Q: The target is a sugar O-acyltransferase from Campylobacter fetus.

Target sequence: MEKFISYLLIKFSNHICIRYRRWIAMHYPNKDVRLHFWKISRVQIGDNSEAAMGMHVIDDSDNEKCQLIIGKNVSIAAGATFVCCSEPSFSVNLKEISYVKENLIKKSTITIGDDTWIGANTTILPGVKIGKFCIIGAGSIVTKDVDDFSIAVGVPAKVIRKLKLTSSNKMYNYE

Starting minibinder: GLSAEEINDTLAVIDRLLPDNAEELRGYFFWMLEGTAGSPADQQEILAEFKGFAREERARQRARQ

A: None of these binders has been made or tested, so every structure and binding effect is a prediction.

Q: What happens with L25S and I46F together?

A: The variant ranks far lower than the start, which remains the running best. In the starting binder, L25 on helix 2 rests against target M1, and I46 on helix 3 against target F12. After the edits there is no reliable bound arrangement to inspect. Serine may remove needed nonpolar surface, or phenylalanine may crowd its site, but the pair cannot separate these possibilities.

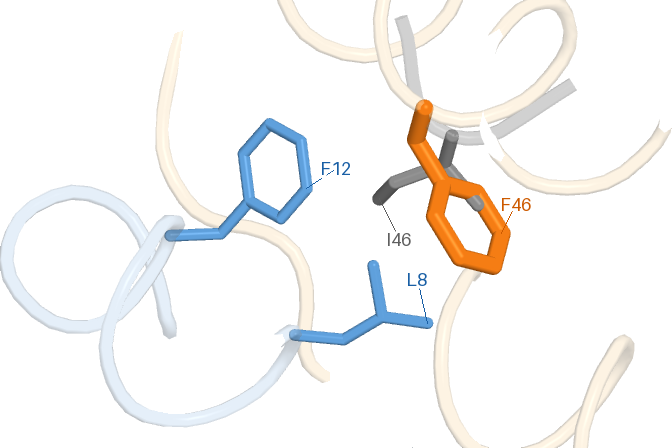
I46F is overlaid on the earlier design's pose near target L8 and F12, with the old side chain gray, the new one orange and target residues blue. These views use one predicted model apiece and draw its polar contacts as dashes; the discussion ignores those that don't recur across predictions.

Q: How about L25N with F53T?

A: Predicted binding is greatly reduced. Binder L25 and F53 originally cover target M1 and F4, respectively, and the variant cannot be placed with confidence. Both edits put polar side chains beside a greasy patch, a plausible cost, though neither can be blamed individually.

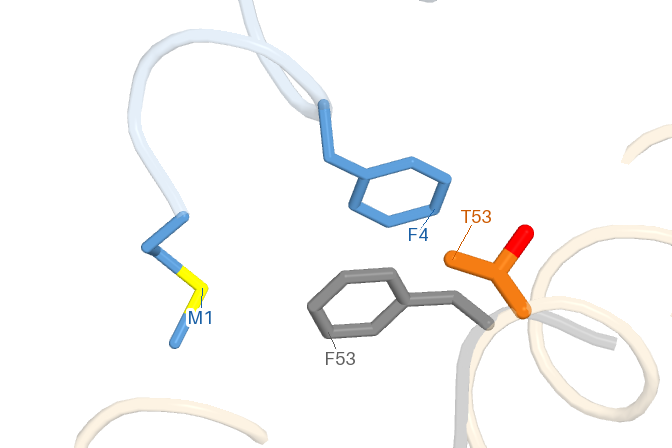
F53T is shown on the earlier design's pose, beside target M1 and F4.

Q: And F53Y alone?

A: The predicted effect is positive, and this becomes the running best. Tyrosine keeps the helix 3 ring against target F4 and adds a hydrogen bond to the backbone of target M1. Preserving aromatic packing while adding a polar anchor probably explains the gain, even though binder E49 loses its packing against target Y7.

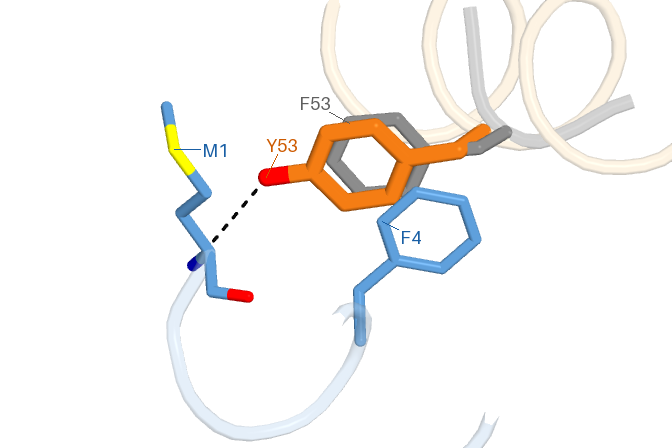
F53Y appears with target M1 and F4.

Q: What does N21Q do on that background?

A: Predicted binding is essentially unchanged, so N21 stays. Either amide side chain at this helix 2 position lies against target M1, suggesting that the extra length matters little. Binder L25 picks up a contact with target F4, without a clear benefit.

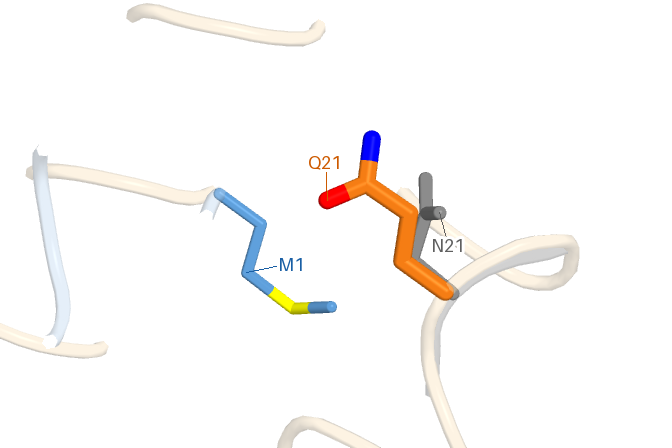
N21Q is drawn next to target M1.

Q: How does S39T fare?

A: It ranks lower than the running best. Binder S39, in the loop between helices 2 and 3, nestles against target H15, whereas threonine makes no lasting target contact. Its extra methyl group may fit this turn poorly. A new backbone hydrogen bond between binder A37 and target H15 does not make up the difference.

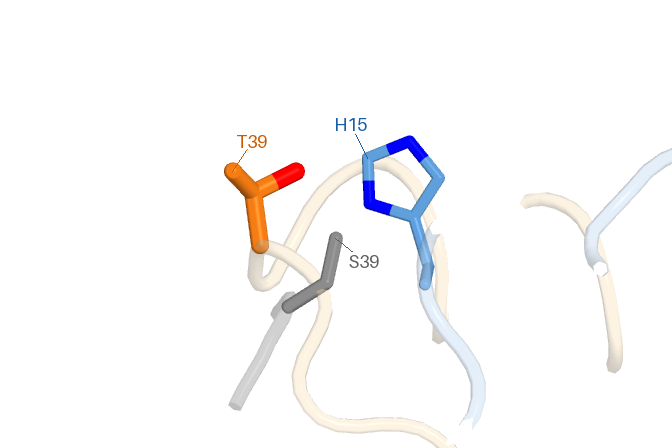
S39T is shown beside target H15.

Q: What about combining E24I and L25F?

A: The predicted effect is negative. Both helix 2 positions still touch target M1, and the phenylalanine also reaches target F4 and I5. Elsewhere, binder S39 loses contact with target H15. The new side chains may shift how the binder sits, though their separate effects are unknown. Broader hydrophobic contact in one place does not guarantee a better interface overall.

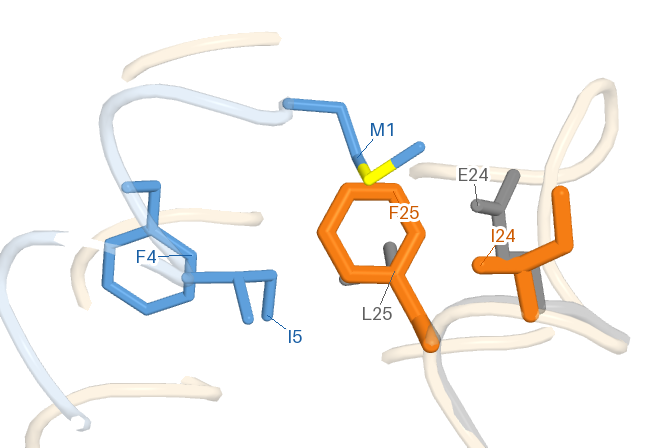
L25F and E24I appear with target M1, F4 and I5.

Q: What if the only edit is L25E?

A: That variant ranks far lower. Leucine's packing against target M1 gives way to a complex too uncertain to interpret. This isolates position 25, and suggests that a charge is poorly tolerated in its nonpolar surroundings. Losing leucine could also have contributed to the earlier paired results.

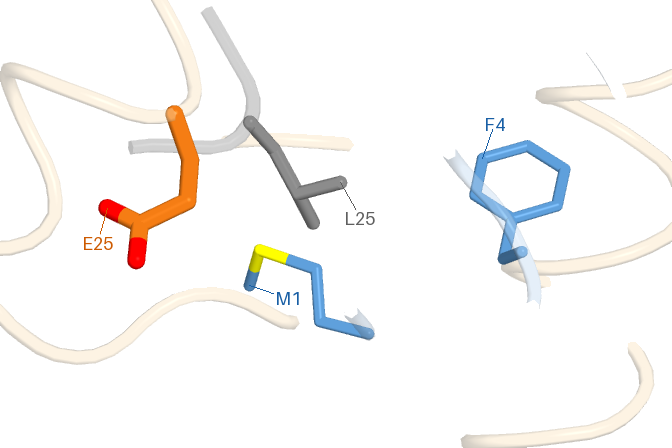
L25E is overlaid on the earlier design's pose near target M1 and F4.

Q: How does M32W compare?

A: Predicted binding is sharply reduced. Binder M32, on helix 2, fits among target L8, L9 and F12, while the tryptophan variant has no dependable docking arrangement. A flexible methionine can adapt to a hydrophobic hollow that is probably too tight for a rigid double ring.

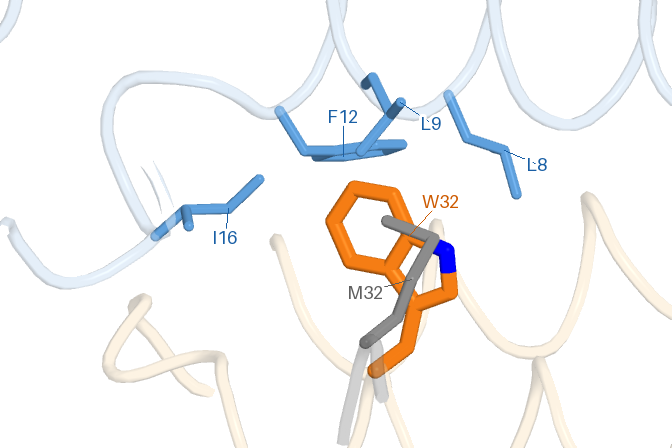
M32W is shown among target L8, L9, F12 and I16.

Q: What is the effect of T36H?

A: It ranks about level with the running best and is not carried forward. On helix 2, threonine only grazes target F12, H15 and I16. Histidine packs against target F12 and I16 and forms a hydrogen bond to the F12 backbone. However, binder D42 stops packing against target H15, so the gains and losses may cancel.

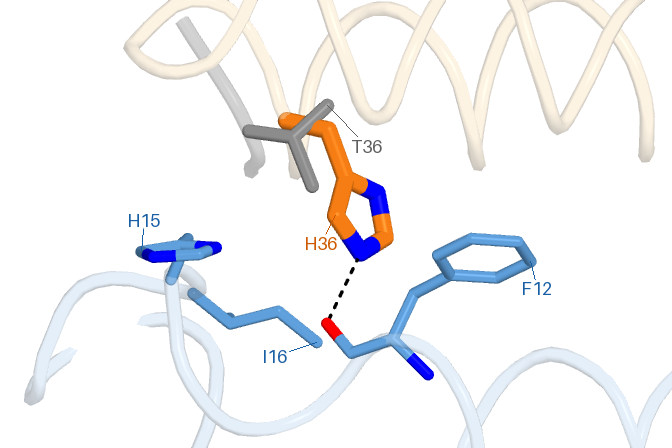
T36H is drawn with target F12, H15 and I16.

Q: And E45F?

A: Predicted binding is reduced. Glutamate at this helix 3 position touches target F12, and phenylalanine contacts both F12 and K11. But binder E49 loses its salt bridge to target K11, binder M32 parts from target L9, and binder S39 from target H15. The ring seems to gain its contact at the expense of established ones.

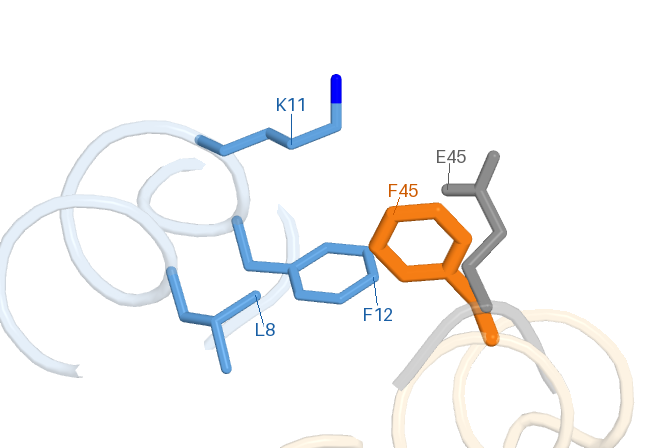
E45F appears beside target L8, K11 and F12.

Q: What comes of L25R plus S39M?

A: The predicted effect is strongly negative. In the running best, binder L25 meets target M1 and binder S39 meets target H15, but this variant has no trustworthy placement. A charge at 25 and extra bulk at 39 are both plausible causes, given L25E and S39T.

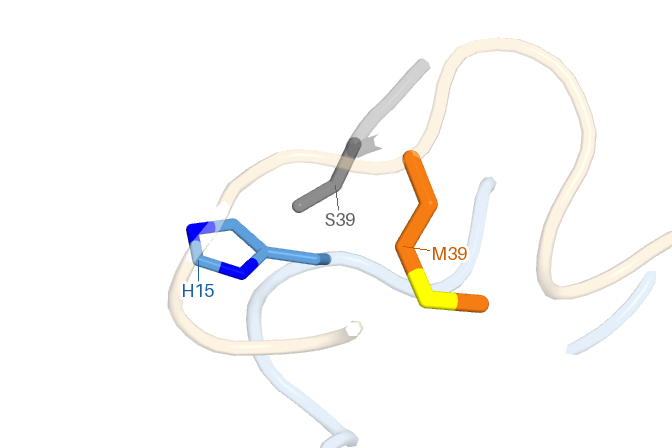
S39M is laid onto the earlier design's pose next to target H15.

Q: Where does D42L rank?

A: It ranks lower. Binder D42, early in helix 3, packs against target F12 and H15 and hydrogen bonds to that histidine. Leucine keeps the packing but cannot form the bond. Binder M32 and S39 also lose their respective contacts with target L9 and H15, which hints that the larger side chain disturbs the fit.

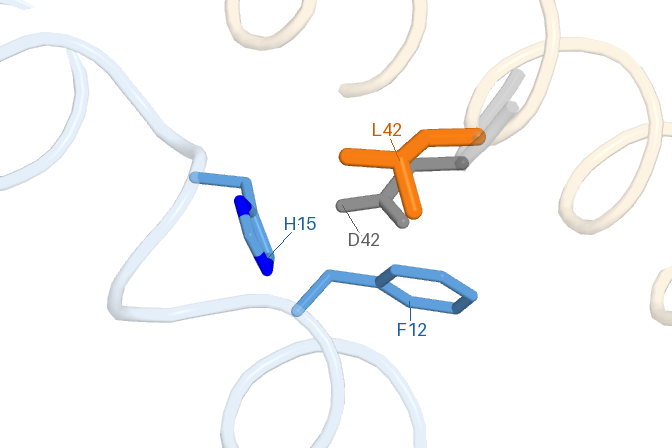
D42L is shown with target F12 and H15.

Q: And D42A, at the same position?

A: Predicted binding is improved, and D42A joins F53Y in the running best. Alanine also gives up the hydrogen bond while still touching target F12 and H15. This time, binder S39 hydrogen bonds to target H15, binder T36 packs against it, and binder E49 regains its packing against target Y7. Since leucine and alanine both remove the charge, size is the likelier distinction: a small residue may let its neighbors settle closer.

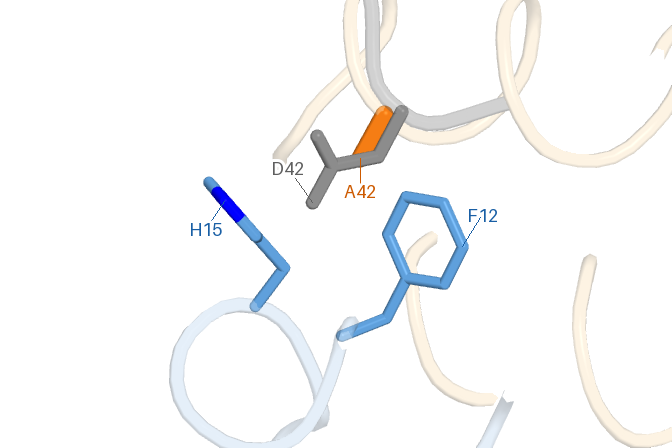
D42A is shown with target F12 and H15.

Q: What does I46T do?

A: It ranks far below the new running best. Isoleucine on helix 3 sits against target F12, but threonine hardly reaches the ring, and binder E49 loses contact with it too. Both side chains are branched near the backbone, so the loss probably reflects threonine's shorter reach and polar hydroxyl.

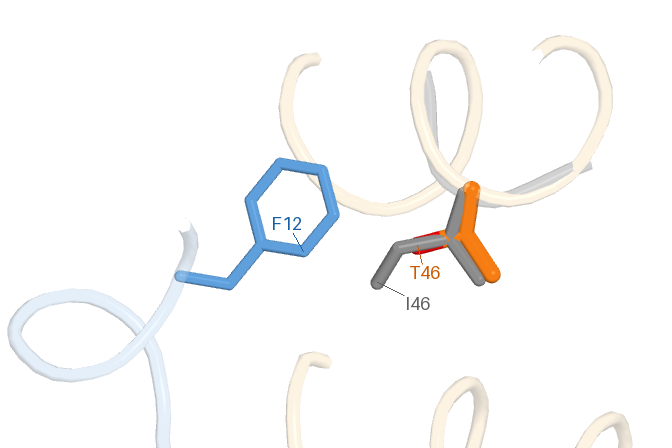
I46T is drawn beside target F12.

Q: How about S39L?

A: Predicted binding is greatly reduced. Binder S39 now both touches and hydrogen bonds to target H15, and with leucine no convincing complex emerges. Leucine lacks the hydroxyl, but threonine has one and also ranks lower, so serine's small size probably matters as well.

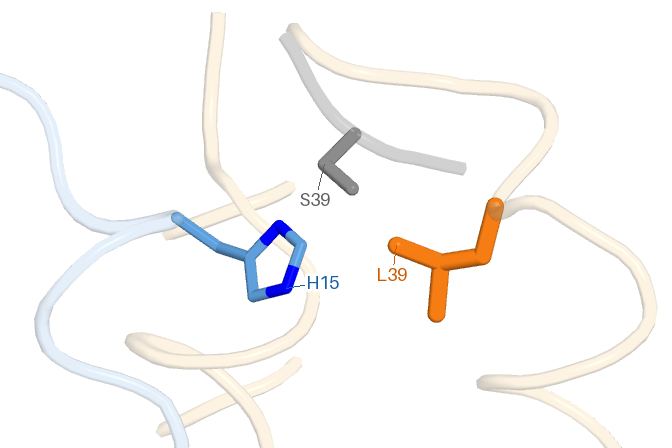
S39L is overlaid on the earlier design's pose near target H15.

Q: What happens with L2P and G35L?

A: The pair ranks higher, and both edits enter the running best. Binder position 2, in the opening loop, has no persistent target contact as either residue. On helix 2, G35 makes a backbone hydrogen bond with target C17, whereas L35 instead packs against target I16, Y20 and I24. Nearby, binder W31 trades target Y20 for target Y28, and binder T36 loses its packing against target H15. Leucine plausibly fills a hydrophobic space that glycine leaves empty, but neither edit appears alone, so the credit cannot be assigned.

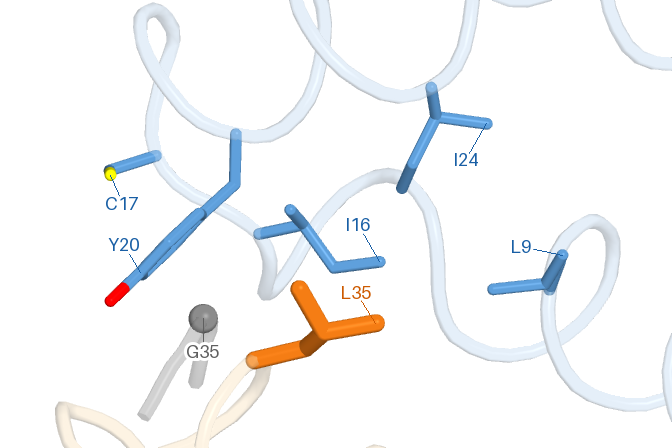
G35L appears among target L9, I16, C17, Y20 and I24.

Q: What about D9A?

A: The predicted effect is roughly neutral, and D9 is retained. Neither aspartate nor alanine at this helix 1 position keeps contact with the target. Binder F50 loses a contact with target I5, a change the local contacts do not explain.

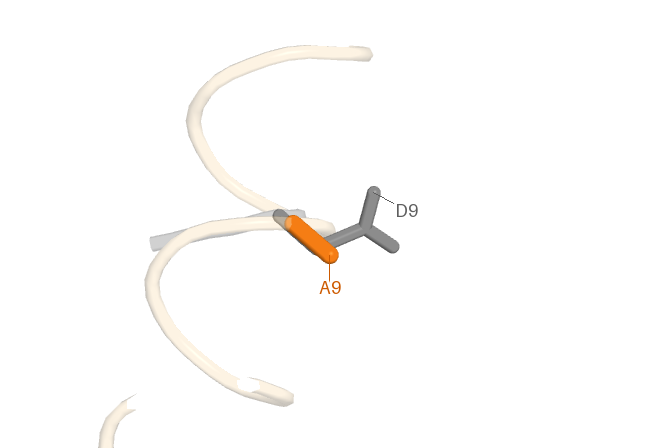
D9A is shown with no target residue close enough to draw.

Q: Which design ranks highest overall?

A: It is the one carrying L2P, G35L, D42A and F53Y. It ranks far higher than the start, and its interface is predicted with confidence.

Its sequence is: GPSAEEINDTLAVIDRLLPDNAEELRGYFFWMLELTAGSPAAQQEILAEFKGYAREERARQRARQ

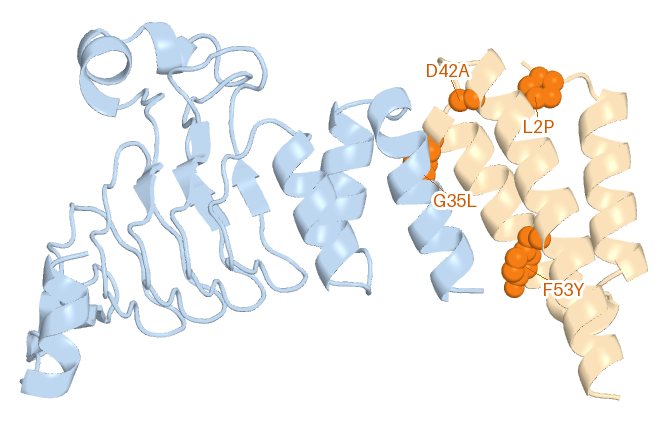
The whole final complex shows the target in pale blue and the binder in pale orange, with orange spheres marking the side chains that differ from the start.

Q: What does this target want from a binder?

A: The predictions favor a closely fitted hydrophobic face on helices 2 and 3, bordered by polar contacts. At one end, binder L25 covers target M1, while binder F50 and Y53 meet target F4, with tyrosine preferred to phenylalanine at 53. In the middle, the binder's flexible M32 lies among target L8, L9 and F12, and its nonpolar I46 also supports F12. At the other end, binder W31 and L35 cover the patch around target I24, although the evidence for L35 comes paired with L2P.

Around target H15, the predictions favor small binder residues: serine at 39 for a hydrogen bond, and alanine at 42, apparently to leave room. The best design also keeps binder E49 paired with target K11 and Y7, and binder E34 hydrogen bonded to target Y20, though no variant edits either glutamate.

They disfavor a charge such as glutamate at binder position 25, tryptophan at 32, larger residues at 39, leucine at 42, phenylalanine at 45 and threonine at 46. Added bulk appears useful only where there is space for it, so each new contact should be weighed against those it displaces.